Interviewer: The starting design is a minibinder against glucose-6-phosphate isomerase from Lactobacillaceae.

Target: MDTRLNTDGDLVGDVTTGETHKGALRDLMLAPESFRDGEQDDIAYWVESDHNGVEQGQSGGLFFGVSHLHAGTVGDEFIFTRGHYHEARDTGEYYWGLAGDGLLLLHFDDGNEKLLPIGPGIVRYIPGNVAHRLINIGDDTLSVGAVWQAVSGHDYRGALVFKSHVMKTGEGYRVINK

Starting design: MWRITFLPKRRGLGRSSPLRSSISRGGLTIRIYEDEVVAELDDLEELLAFVDEIEAIFRRARR

A model of the two together, with the target as the first chain:
Amino acid sequence: MDTRLNTDGDLVGDVTTGETHKGALRDLMLAPESFRDGEQDDIAYWVESDHNGVEQGQSGGLFFGVSHLHAGTVGDEFIFTRGHYHEARDTGEYYWGLAGDGLLLLHFDDGNEKLLPIGPGIVRYIPGNVAHRLINIGDDTLSVGAVWQAVSGHDYRGALVFKSHVMKTGEGYRVINK
Amino acid sequence: MWRITFLPKRRGLGRSSPLRSSISRGGLTIRIYEDEVVAELDDLEELLAFVDEIEAIFRRARR
């Protein structure tokens, strides 16, 4: 069965889908008290991945996936992925935008952070030893393709390192950090 | 020191742009750059109280 990537960024075929609900983001947000009743159960984002029979940790293996983030906010804060380092710290990854308007938040070991636009036509290399998180600042679903190494793994302790909070405003966006 | 940075959607954070002007009053500093406006203050609650004023500065600077 062929895995297909359609023009809207959906990955179709023999793929695995994982979902993350907004409640998983509560303790990562600037204002966790902003949740409305029941909002924690809404889906924040989902990931479709194709491992193509490659085992986790297999040398030379690559995985292909697409992350999809719903548009919108909790309170004033845009929807984002939990974020992570790779378990094999010094492994890079490629992201590329398929649909929507987003930001790639990078957290470096020295504590500095960058926000890089991502959307259709934009390819981003994420070096090893950098925690990364996607943020949907658009009005529609953000879809971002990714290729990562089968040896990489995910270290979600990295979800706790991010300093920057990206908030909706009337024009553009605003970033709050310390 | 807390910081709020206002940016257009196409602009990322982490690159510098030319500083055009700044306003300082008490502990609040507002720096107006070509593509962004940056406000800093030690207290978050006080800084958030200025959000609407800083946003208005950002909108005017984009004309």

How does it sit?

Designer: Its first strand pairs with a target strand, binder R3, T5 and L7 making backbone hydrogen bonds to target N177, V175 and Y173. The following loop reaches target L115, while the binder's helix lies by target T169 to E171. Structures and outcomes here are all computed predictions, with nothing measured.

Interviewer: Helix residue E55 hydrogen-bonds to target T169 and the backbone of G170. Is E55G a gain or a loss for binding?

Designer: A large predicted loss, with no reliable placement on the target. Glycine removes the bonding side chain and may also destabilize the helix.

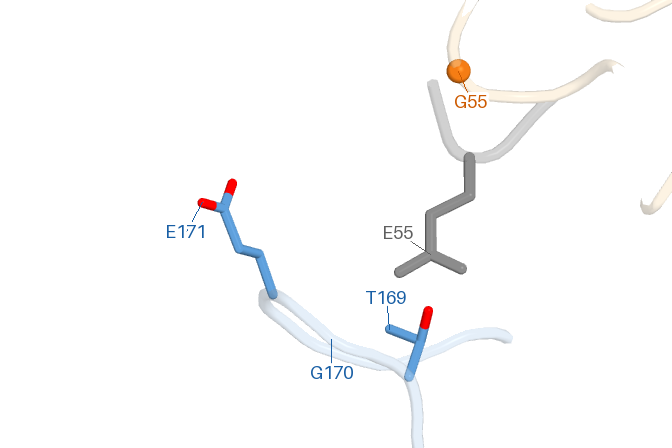
E55G overlaid on the earlier pose, with the old side chain gray, the new residue orange, and target T169, G170 and E171 blue. In every panel, a dashed line is a polar contact in that particular model; the description keeps to bonds found in a majority of the models.

Interviewer: Besides their backbone bonds, binder L7 rests against target Y173, and L13 against target L115 and V175. Would skipping L7H with L13V mean missing a better binder?

Designer: No, predicted binding declines, and the pose is uncertain. Polar histidine or shorter valine may cover this hydrophobic patch less well.

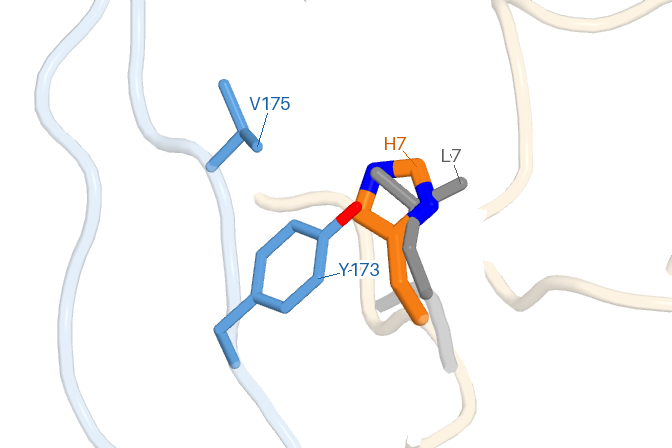
L7H with target Y173 and V175.

Interviewer: W2, on the first strand, lies against target I176, N177 and K178. True or false: W2D would boost affinity.

Designer: False; expected affinity falls sharply, and no dependable pose emerges. A small, charged aspartate probably cannot replace tryptophan's broad packing surface.

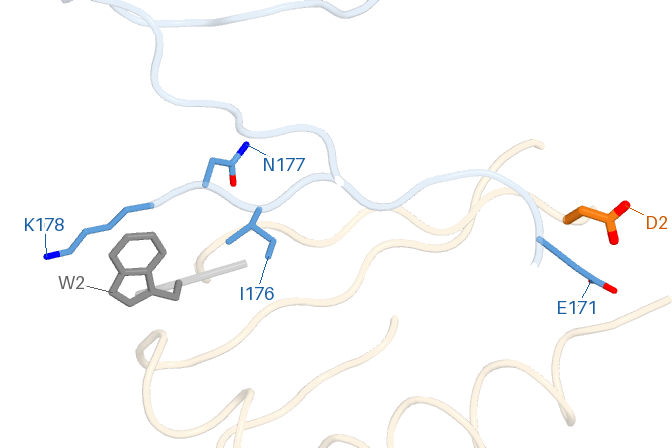
W2D overlaid on the earlier pose, with target E171, I176, N177 and K178.

Interviewer: Binder loop residue R10 grazes target P117, and E55 bonds to target T169 and G170. With R10K and E55A, is binding tightened or loosened?

Designer: Greatly loosened in the prediction, with no clear pose. Alanine suits helices, so the lost hydrogen bonds are a plausible cause, though R10K may contribute.

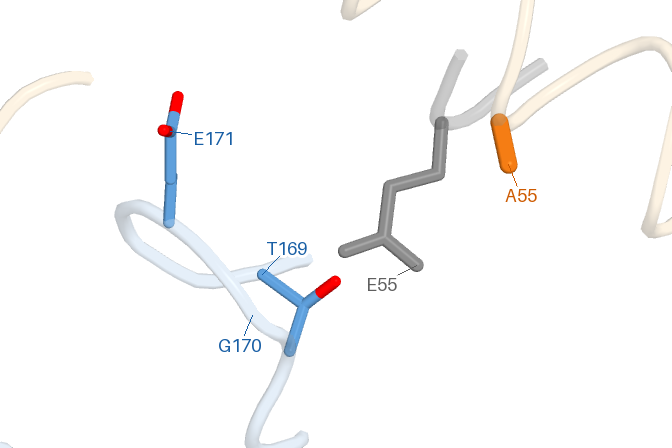
E55A overlaid on the earlier pose, with target T169, G170 and E171.

Interviewer: The binder's strand residue I4 contacts target R174 and I176, and its loop residue R11 makes a backbone hydrogen bond to target Y173. Would I4V with R11W make it better?

Designer: Probably not; it looks far worse and cannot be placed reliably. Valine may leave a gap, or tryptophan may disturb the loop.

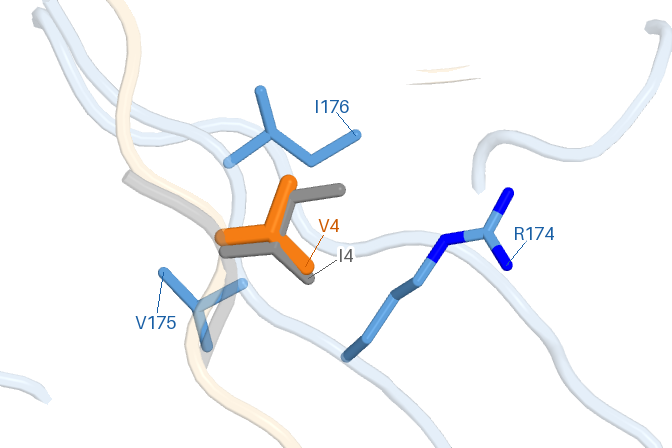
I4V with target R174, V175 and I176.

Interviewer: Binder S16, in the loop, and Y33, on the third strand, have no consistent target contact. Does S16P with Y33S bind better or worse than the current lead?

Designer: Much better, as modelled, and this design becomes the current lead. Neither new residue engages the target, so contacts don't explain it. Proline might stiffen the loop, but either replacement could be responsible.

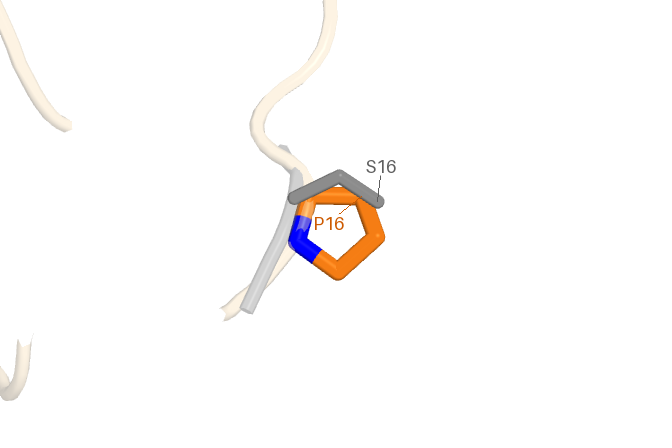
S16P, with no target residue close enough to draw.

Interviewer: F6, on the first strand, sits against target T169 and R174. Is F6M a gain or a loss?

Designer: A large computed loss. Methionine finds no lasting contact, and the bonds from binder L7 to target Y173 and binder E55 to target G170 disappear. New contacts don't compensate: binder W2 meets target L30, G12 bonds to target Y173, and D52 forms a salt bridge with target R174. The rigid ring probably helps seat both strand and helix.

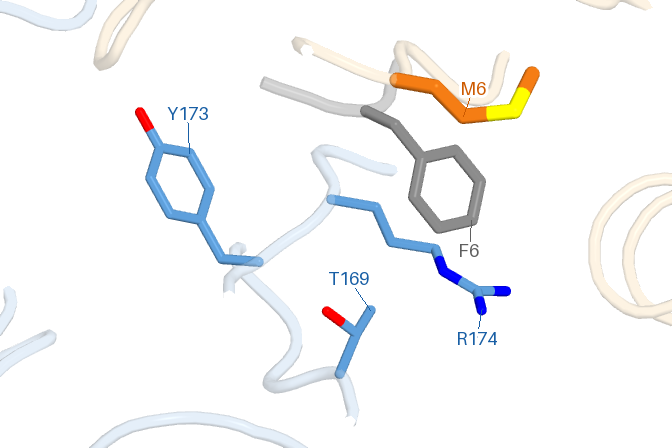
F6M with target T169, Y173 and R174.

Interviewer: Binder L7 pairs with target Y173, and helix residue F58 brushes target E171. If I drop L7E with F58L, do I miss an improvement?

Designer: No, predicted binding declines steeply, leaving no trustworthy pose. Glutamate may put charge on a hydrophobic patch, or losing phenylalanine may weaken the binder's fold.

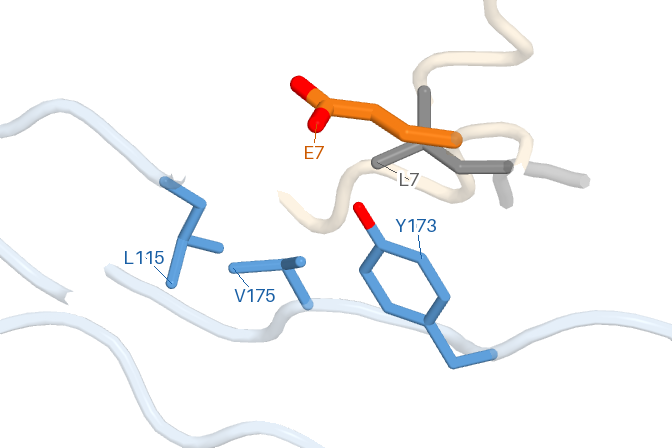
L7E overlaid on the earlier pose, with target L115, Y173 and V175.

Interviewer: Binder R10 grazes target P117, while helix residue I54 has no regular target partner. True or false: R10N with I54V would raise affinity.

Designer: True, predicted affinity rises, and both join the current lead. N10 still only grazes P117, and V54 gains no partner, so the contacts leave this unexplained.

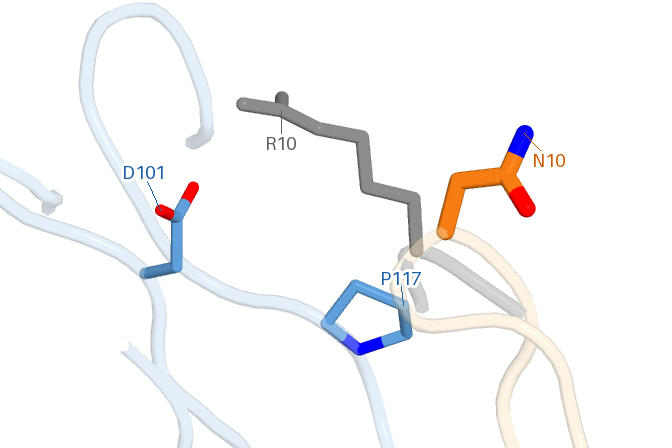
R10N with target D101 and P117.

Interviewer: R15, in the binder's loop, makes no sustained target contact. Does R15E tighten or loosen binding?

Designer: It tightens modelled binding and is carried forward. E15 lightly touches target P117, while binder L13 loses its packing against target V175. Less charge repulsion within this arginine-rich loop might explain the gain.

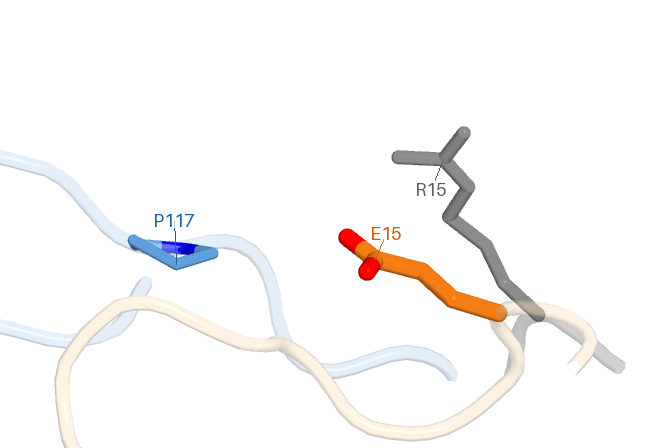
R15E with target P117.

Interviewer: Binder F6 contacts target T169 and R174, while L13 has packing and a backbone bond with target L115. Would F6L with L13A improve the binder?

Designer: Probably not; it looks much worse. L6 only skims R174, and A13 still contacts L115 but loses the backbone bond. Either smaller side chain may fill its site too poorly.

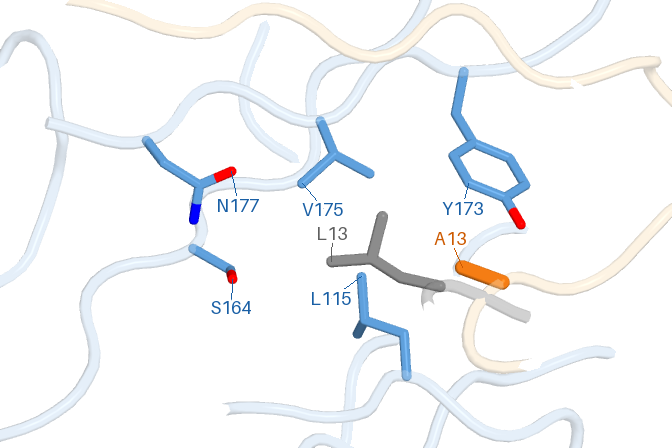
L13A with target L115, S164, Y173, V175 and N177.

Interviewer: Binder N10 brushes target P117, and L13 holds target L115. I'm considering ordering N10R with L13S. Is it better or worse than the current lead?

Designer: Far worse for predicted binding. S13 lets go of the target, and binder R11 loses its bond to target Y173. Binder E55 now rests against target T169 without bonding to it. Binder R10 and K9 gain salt bridges to target D101 and D139, respectively, but these seemingly cannot make up for a loop that has lost its hydrophobic anchor.

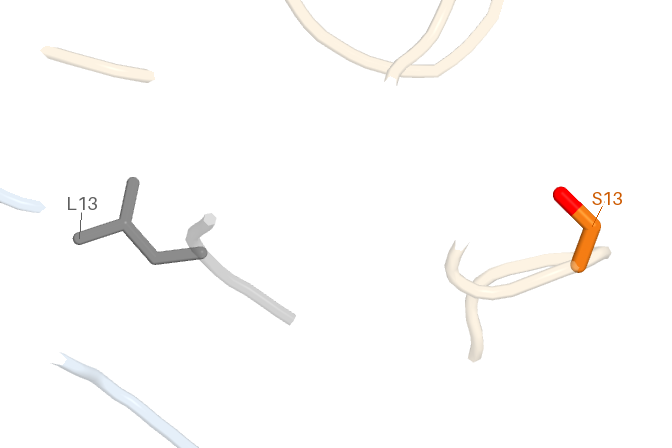
L13S, with the old binder overlaid on the new pose and no target residue close enough to draw.

Interviewer: A61, on the binder's helix, has no persistent target contact. Is A61I a gain or a loss?

Designer: A large predicted loss. I61 has none either, so the interface offers no explanation. Bulkier, beta-branched isoleucine may fit the helix poorly.

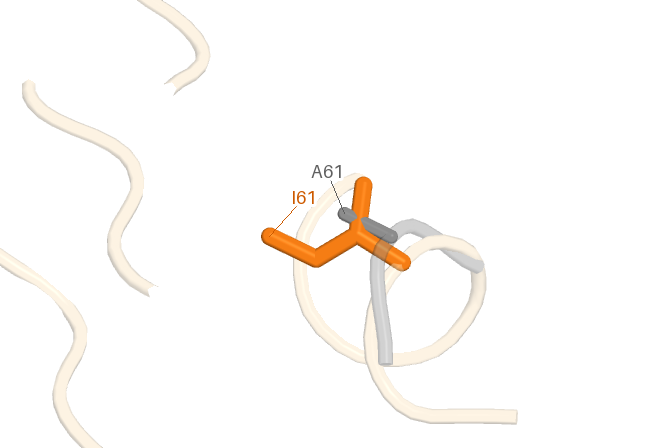
A61I, with no target residue near enough to show.

Interviewer: Binder N10 skims target P117, and S33 has no steady target partner. Would passing over N10R with S33Y cost me a better binder?

Designer: No, expected binding drops heavily. Their contacts are unchanged and don't explain why. Both replacements restore starting residues, suggesting that N10, S33 or both contribute to the earlier gains.

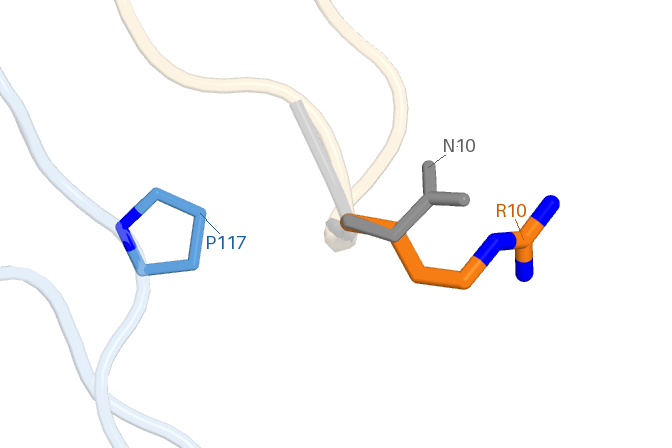
N10R with target P117.

Interviewer: Binder L7 bonds to and leans on target Y173, and E15 grazes target P117. True or false: L7Y with E15L would boost affinity.

Designer: False; computed affinity falls a long way. Y7 keeps those contacts and adds target V175, but L15 has no stable contact. Binder R11 loses its bond to target Y173, and L13 releases target L115. Tyrosine may crowd the loop, or losing glutamate may reshape it.

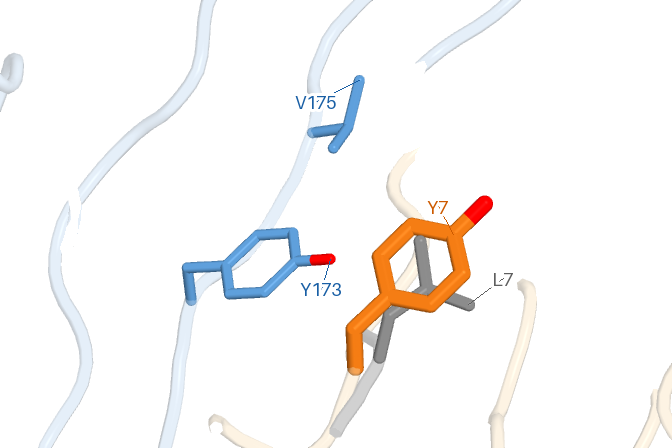
L7Y with target Y173 and V175.

Interviewer: Which design is best overall?

Designer: The one carrying R10N, R15E, S16P, Y33S and I54V: MWRITFLPKNRGLGEPSPLRSSISRGGLTIRISEDEVVAELDDLEELLAFVDEVEAIFRRARR

It is predicted to bind far better than the start, with a confidently modelled interface. The strand pairing persists and binder W2 also reaches target L30, though the starting salt bridge from binder R62 to target E171 is absent.

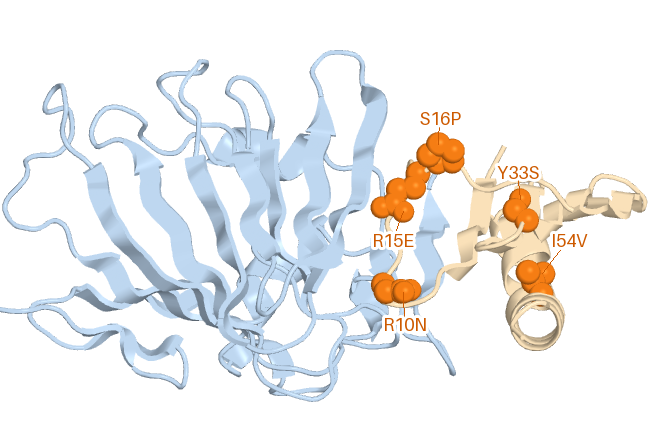
The final complex, with the target pale blue, the binder pale orange and side chains that differ from the start as orange spheres.

Interviewer: What does this target want from a binder?

Designer: The predictions favor a strand paired along target Y173 to N177, with aromatic residues at binder positions 2 and 6, and E55 on the helix bonding to target T169 and G170. Single replacements support those three side chains. Paired replacements suggest, less firmly, keeping the binder's medium-sized hydrophobic I4, L7 and L13, along with R11.

They also favor the combination of N10, E15, P16, S33 and V54, all at the binder's interface edge or beyond it. They disfavor shrinking the packing residues or making them polar, stripping E55's carboxylate, putting isoleucine at position 61, and adding contacts at the expense of the backbone bonds to target Y173 and L115.